# Side-chain requirements for a minibinder against a HIRAN domain-containing protein

A site that mixes hydrocarbon with charge poses a chemical problem: a binder must cover the nonpolar surface without leaving nearby polar groups stripped of water and unpaired. The target here, a HIRAN domain-containing protein from *Dreissena polymorpha*, offers such a site, made of strands and loops on which leucine, valine and alanine lie among lysines and arginines. The binder is a helical protein of 71 residues.

Target sequence: MKKIVIRNKQVVGMHHYGRRALELLSTYHVKLKPNNPYDSMAVAVFDGLRKIGTLKRDCAKAVNEISLNKGKSRYLLRPLEEPIVRNRRTGPQQTCAIAFKIDESDISMVTTTAQMHTCIYIKVMELK

Starting binder: SKDTEEFFDTLADYDAAGMKSGAGKKLKKKAVELFMKLNPGVSKKEAEELLSSKKFVSRLYIRYFFGEDVQ

In silico complex, binder last:
Amino acid sequence: MKKIVIRNKQVVGMHHYGRRALELLSTYHVKLKPNNPYDSMAVAVFDGLRKIGTLKRDCAKAVNEISLNKGKSRYLLRPLEEPIVRNRRTGPQQTCAIAFKIDESDISMVTTTAQMHTCIYIKVMELK
Amino acid sequence: SKDTEEFFDTLADYDAAGMKSGAGKKLKKKAVELFMKLNPGVSKKEAEELLSSKKFVSRLYIRYFFGEDVQ
Repeated sequence: MKKIVIRNKQVVGMHHYGRRALELLSTYHVKLKPNNPYDSMAVAVFDGLRKIGTLKRDCAKAVNEISLNKGKSRYLLRPLEEPIVRNRRTGPQQTCAIAFKIDESDISMVTTTAQMHTCIYIKVMELK
Repeated sequence: SKDTEEFFDTLADYDAAGMKSGAGKKLKKKAVELFMKLNPGVSKKEAEELLSSKKFVSRLYIRYFFGEDVQ
């Protein structure tokens, strides 16, 4: 198993959950919702059991395409910068990185898919 | 190593279950046992205190999953 880190993904909607920002030195969990009949591409961000935001639509699409059959895999999220407000209707937007584990046999396909979605930084790591 | 992978998988489940929840108690116990195995010289009390800290746990995740050192 290898670890993949993708960057330049945005979390939105934190204000709907009483937050202005995710904490820069904290990590969060990402949940895919393939069984959501209204939006199967929705990707939620959690602090423990509390939903605290969602991935921006283009980012959610990228994560779903990268996941393949990994909907129950552990996807960790780390904010990289303070949030910005680009649109008052959508509220704050915060750039994050997402990390997940992947089988070595899937690395080529996953990195190709991530590049198609303009992931700025892809890091493949081994555990020491 | 298998123990390192099992530790971080257990720790992720512990964090996702809510560190203060009842469901987290069994996961914390397993995470503590693995942490002590991976870090000889760490007491059970010390391990329990460290793994109760979201800040400490997040720093471990940033190092392990993201490959970044943080203060």

All structures are predicted, and every change in binding is a model's assessment of those structures, not a measurement. Each mutant is compared with its parent, the best design up to that point. Substitutions are always in the binder.

## D9S and D15L

In the binder's first helix, Asp9 forms salt bridges with target Arg74 and Lys101, while Asp15 hydrogen-bonds to target His29. Replacing them with serine and leucine ranks far lower, and no reliable pose emerges. Lost charge pairing is a plausible cause, although the two substitutions cannot be separated.

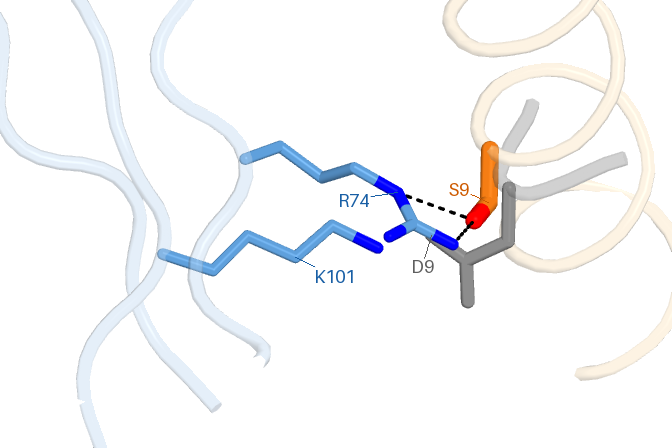
D9S beside target Arg74 and Lys101, with the old side chain gray, the new one orange and target residues blue. Only one of the repeated predictions is pictured each time, with dashes for its possible hydrogen bonds; a bond that most other predictions lack is treated as absent in the text.

## S58L and Y64E

Both positions lie in the fourth helix. Ser58 rests on target Ser26 and hydrogen-bonds to Thr27, including its backbone, while Tyr64 lies against target Lys3 and Leu127. The mutant severely underperforms in silico and cannot be placed with confidence. Leucine lacks serine's hydroxyl and may crowd the target loop, but Glu64 could also contribute.

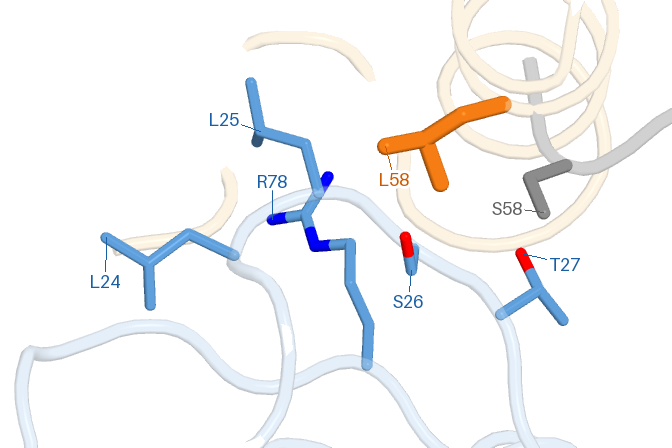
S58L with target Leu24, Leu25, Ser26, Thr27 and Arg78.

## G22A and F65M

Gly22, in the second helix, has no stable contact with the target, whereas Phe65, in the fourth, touches target Leu76 and Lys101. With alanine and methionine in their places, predicted affinity is higher, and this mutant becomes the parent. Met65 keeps the old contacts and adds target Lys3, Ala99 and Phe100, perhaps because a flexible chain follows the strands better than a rigid ring. Ala22 remains off the interface but may share the credit by stabilizing its helix.

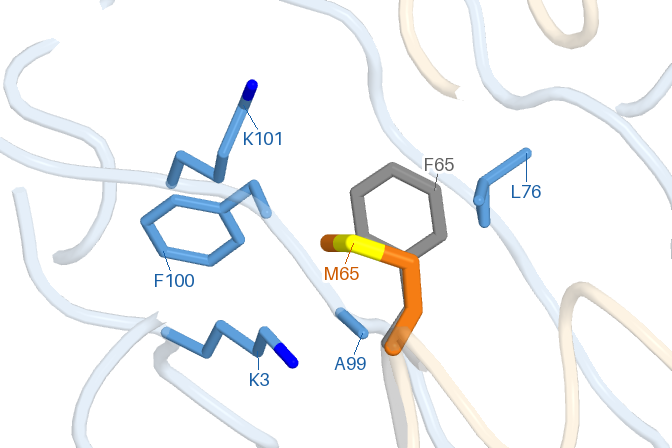
F65M among target Lys3, Leu76, Ala99, Phe100 and Lys101.

## A12Y and F35Y

Ala12, in the first helix, touches target Arg74; Phe35, in the second, makes no lasting contact. Tyrosine at both positions outperforms the parent in silico, and both are carried forward. Tyr12 spreads across target His29, Arg74, Tyr75 and Leu76 and hydrogen-bonds to the Tyr75 backbone. This broader footprint may help, but Tyr35, though still not an interface residue, cannot be excluded as a contributor.

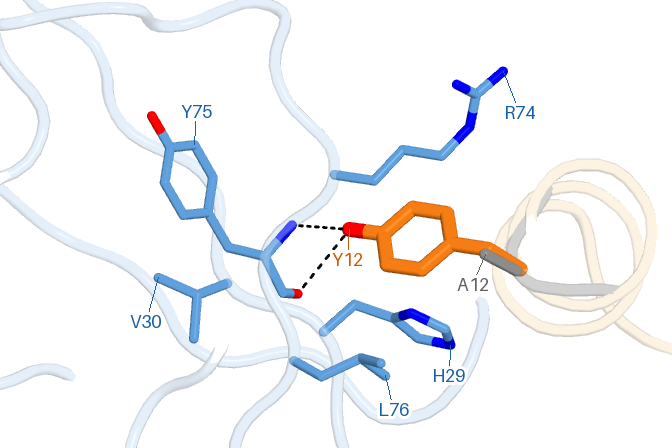
A12Y with target His29, Val30, Arg74, Tyr75 and Leu76.

## Y61F

Tyr61, in the fourth helix, sits against target Thr27 and Leu76. Removing its hydroxyl is predicted to be beneficial, so Phe61 enters the parent. The contacts are unchanged and do not explain the gain. One possibility is that a wholly nonpolar side chain avoids the cost of burying a hydroxyl with no partner.

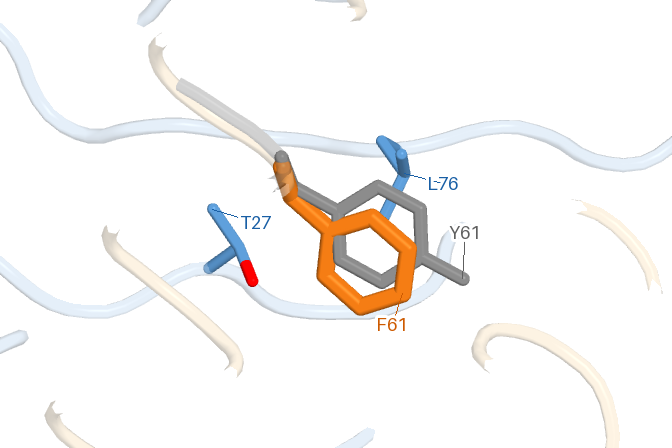
Y61F against target Thr27 and Leu76.

## S58R and F66W

Ser58 hydrogen-bonds to target Thr27. Phe66, also in the fourth helix, nestles among target Val5, Leu76, Leu77, Arg78, Ala97, Ile98 and Ala99. Enlarging both residues ranks lower. Arg58 gains a salt bridge to target Asp47 and keeps the bond to the Thr27 backbone, but loses serine's other contacts. Trp66 retains only Arg78, Ala97 and Ala99. Binder Lys54 and Ile62 also lose contacts, suggesting that the added bulk unseats the helix.

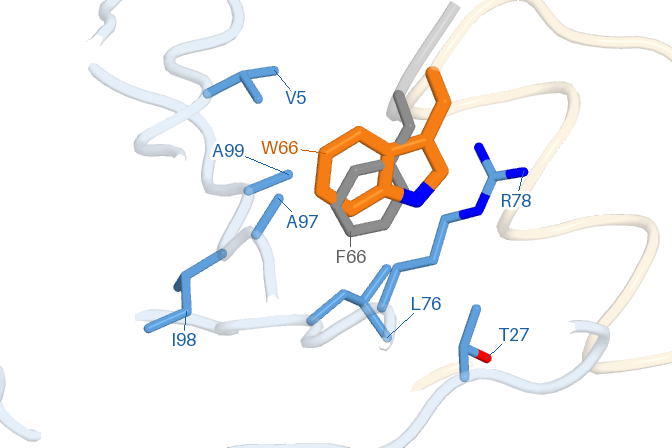
F66W with target Val5, Thr27, Leu76, Arg78, Ala97, Ile98 and Ala99.

## F61L and V70G

Phe61 covers target Thr27 and Leu76, while Val70, in the binder's tail, only grazes target Leu25 and Arg78. Shrinking both is predicted to be neutral, and the parent is retained. Leu61 touches Leu76 alone, and the Gly70 backbone hydrogen-bonds to Arg78. New hydrogen bonds elsewhere, including one from binder Asp15 to target Thr27, may offset the reduced packing and the lost salt bridge between binder Lys54 and target Asp47.

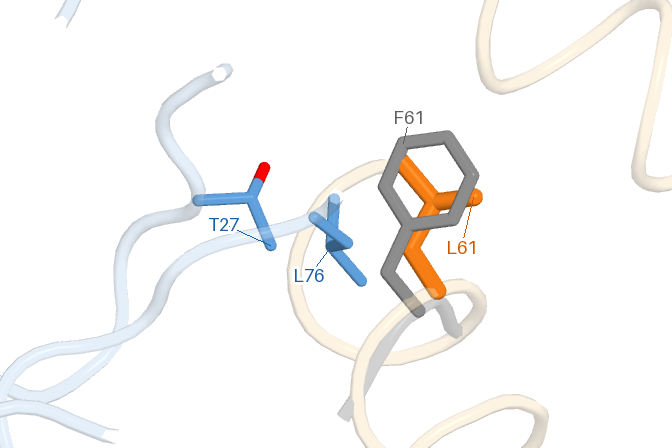
F61L beside target Thr27 and Leu76.

## D9W

Asp9 pairs its charge with target Arg74 and Lys101. Predicted affinity is lower with tryptophan here. The indole lies against both residues but cannot form salt bridges, and a new one between binder Glu68 and target Arg7 does not compensate. This single substitution suggests that the basic patch prefers a negative charge to additional surface.

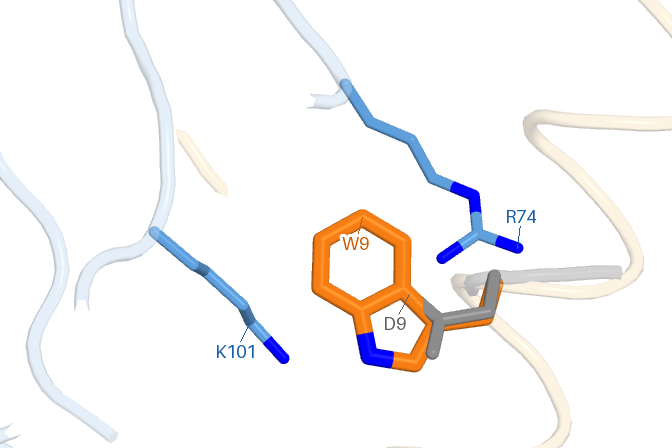
D9W beside target Arg74 and Lys101.

## G18M and F66E

Gly18, in a binder loop, brushes target Gly48, while Phe66 occupies the largely nonpolar patch around target Val5 and Ala99. The pair is predicted to be strongly deleterious, with no dependable binding arrangement. Burying a carboxylate in place of the ring is probably costly, though losing glycine may also strain the loop.

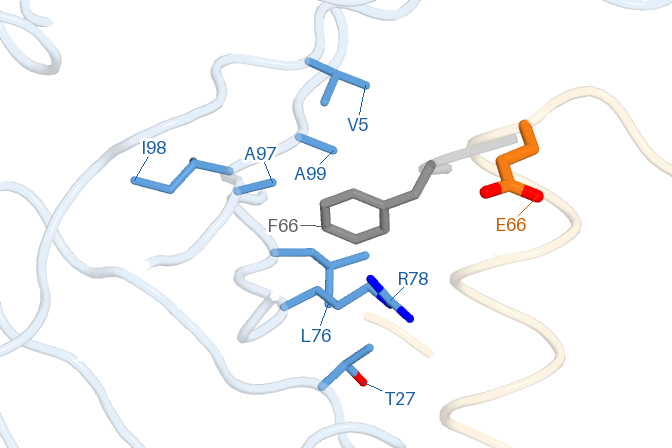
F66E overlaid on the parent's pose, with target Val5, Thr27, Leu76, Arg78, Ala97, Ile98 and Ala99.

## D9E and Y64E

Asp9 bridges target Arg74 and Lys101, and Tyr64 now rests on target Lys3, hydrogen-bonding to it through its own backbone. Glutamate at both positions ranks about level with the parent, which stays. Glu9 pairs with Arg74 alone, while Glu64 keeps the backbone bond and adds a salt bridge to Lys3. Tolerance of Glu64 here points toward S58L as the earlier liability, although the parents differ.

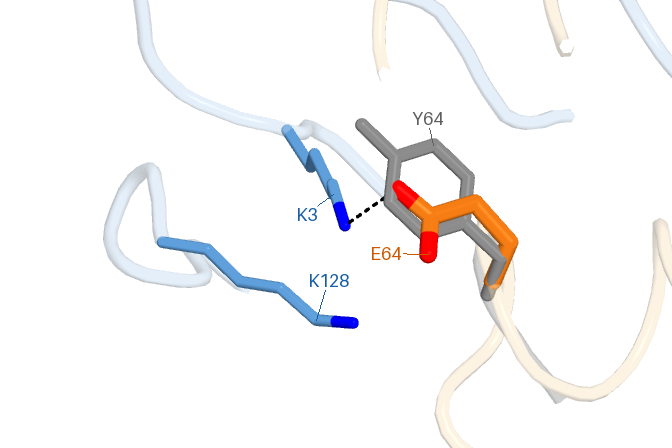
Y64E near target Lys3 and Lys128.

## Y12K and D13E

Tyr12 spans target His29 and Arg74 through Leu76, and neighboring Asp13 forms a salt bridge with Arg74. This mutant underperforms in silico. Lys12 touches only Leu76, and although Glu13 preserves its salt bridge, binder Asp9 loses hold of Arg74. An added positive charge may disturb the pairing around that arginine.

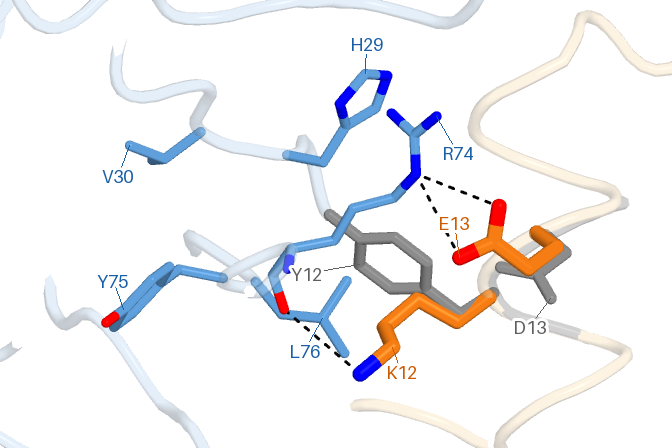
Y12K and D13E with target His29, Val30, Arg74, Tyr75 and Leu76.

## D9R and K54I

Asp9 faces target Arg74 and Lys101. Lys54, in the fourth helix, pairs with target Asp47 and hydrogen-bonds to the Thr27 backbone. Predicted affinity is much lower with arginine and isoleucine, and the model finds no convincing complex. Arg9 would bring like charges together, while Ile54 could make neither of lysine's polar interactions.

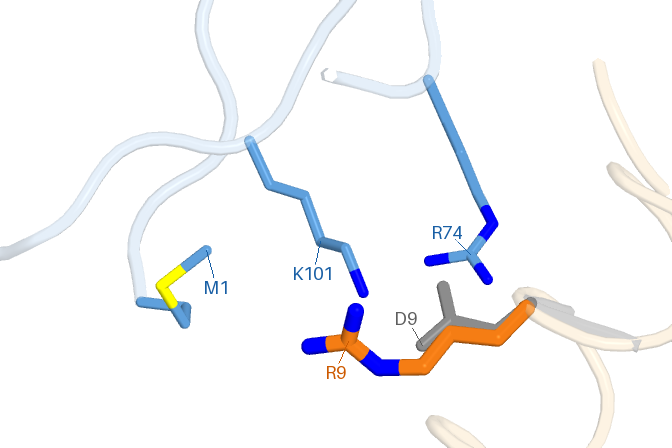
D9R superimposed on the parent's pose, near target Met1, Arg74 and Lys101.

## M65P and V70L

Met65 lies across target Lys3, Leu76 and Ala99 through Lys101, whereas Val70 is peripheral. The mutant ranks far below the parent, and its pose is uncertain. Proline is the likelier cause, since it lacks both methionine's reach and the amide hydrogen needed for regular helical bonding.

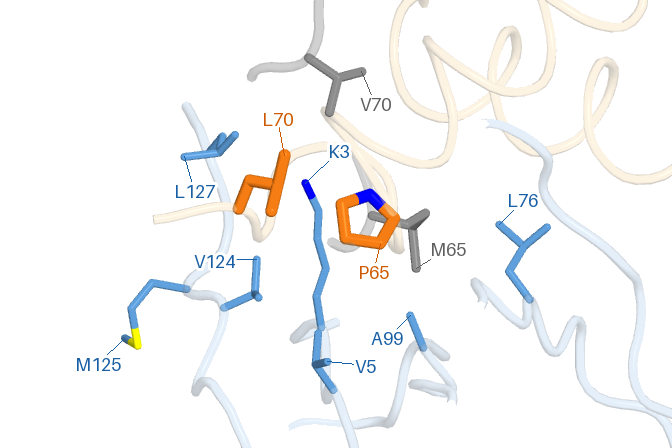
M65P and V70L placed on the parent's pose, with target Lys3, Val5, Leu76, Ala99, Val124, Met125 and Leu127.

## Y12L and Y64F

Tyr12 hydrogen-bonds to the backbone of target Tyr75, and Tyr64 contacts target Lys3. Making both nonpolar is predicted to be deleterious. Leu12 keeps only Arg74 and Leu76, Phe64 merely skims Lys3 and Leu127, and binder Met65 loses target Lys101. The cost may reflect loosening at both helices together.

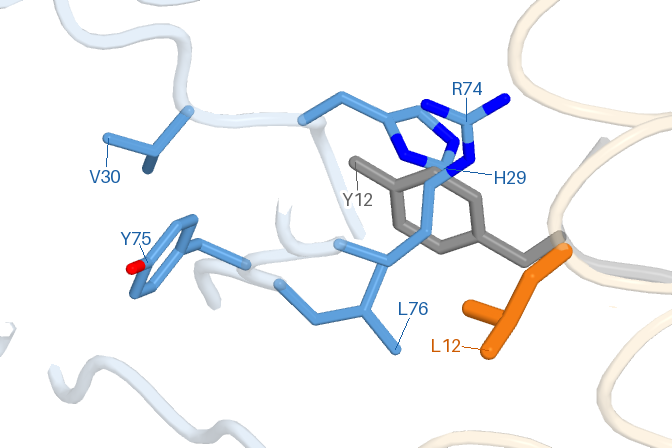
Y12L with target His29, Val30, Arg74, Tyr75 and Leu76.

## D15P and I62D

Asp15 now just reaches target Gly48, while Ile62, in the fourth helix, fits against target Leu25, Thr27 and Arg78. In silico, the mutant underperforms by a wide margin. Asp62 forms a salt bridge with Arg78 but gives up the nonpolar packing, and Pro15 has only fleeting contact with target Leu49. Binder Ala16, Lys54 and Ser58 also lose contacts. Both the charge at 62 and a proline distorting the first helix are plausible causes.

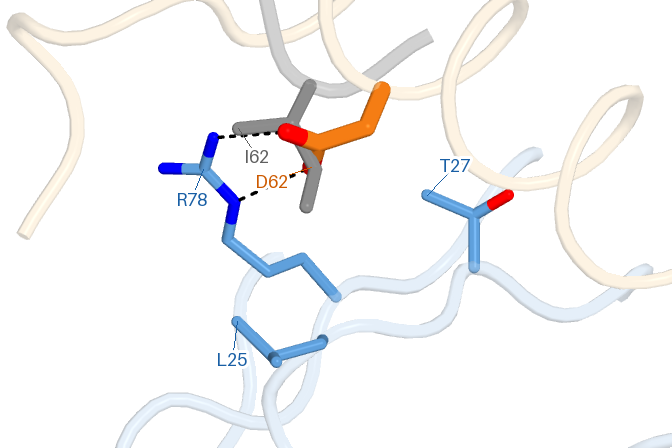
I62D with target Leu25, Thr27 and Arg78.

## Y12A and F61L

Tyr12 covers the target surface from His29 to Leu76, and Phe61 touches target Thr27 and Leu76. With alanine and leucine, predicted affinity is essentially unchanged, and the parent stands. Ala12 scarcely meets His29 or Arg74, Leu61 keeps only Leu76, and binder Lys54 loses target Asp47. Binder Asp15 again gains a hydrogen bond to target Thr27, but the contacts do not readily explain the tie. Tyr12 thus appears dispensable in this setting.

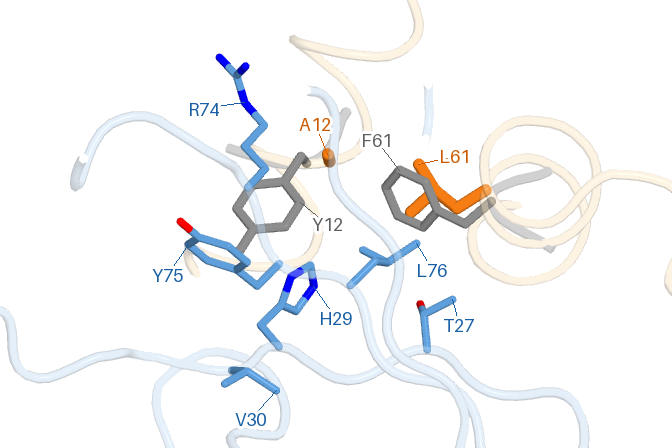
Y12A and F61L with target Thr27, His29, Val30, Arg74, Tyr75 and Leu76.

## What the target asks of a binder

The best design carries A12Y, G22A, F35Y, Y61F and F65M. It ranks far higher than the starting binder, and its interface is predicted with confidence.

Final binder: SKDTEEFFDTLYDYDAAGMKSAAGKKLKKKAVELYMKLNPGVSKKEAEELLSSKKFVSRLFIRYMFGEDVQ

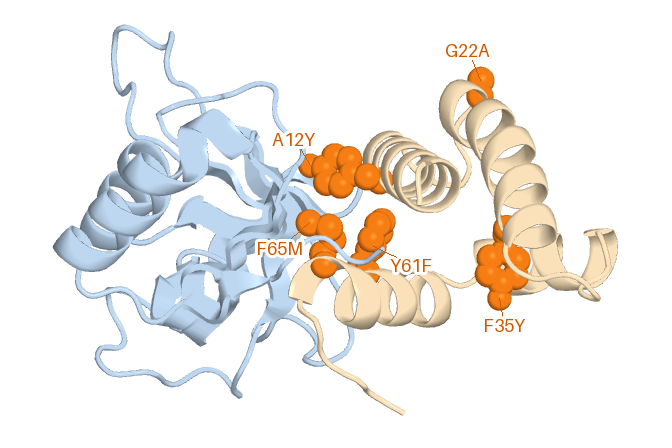
The final complex, with the target pale blue, the binder pale orange and side chains that differ from the start as orange spheres.

The predictions favor a nonpolar face on the binder's fourth helix: Phe66 in the patch around target Val5 and Ala99, flexible Met65 beside it, Ile62 against target Leu25, and phenylalanine rather than tyrosine at 61, where leucine also seems tolerated. Around this core they favor acidic residues at binder positions 9 and 13 facing target Arg74, a small hydroxyl-bearing residue at 58 for target Thr27, and Lys54 near target Asp47. Binder Glu68 pairs with target Arg78 throughout the start and final designs' predicted interfaces. Binder position 12 accommodates tyrosine without strictly requiring it, and position 64 accepts tyrosine or glutamate beside target Lys3.

The models argue against losing the negative charge at binder position 9, placing acids at 62 or 66, adding bulk at 58 or 66, and putting proline in either contacting helix. Only the first of these rests on a single substitution; the others are inferred from paired changes.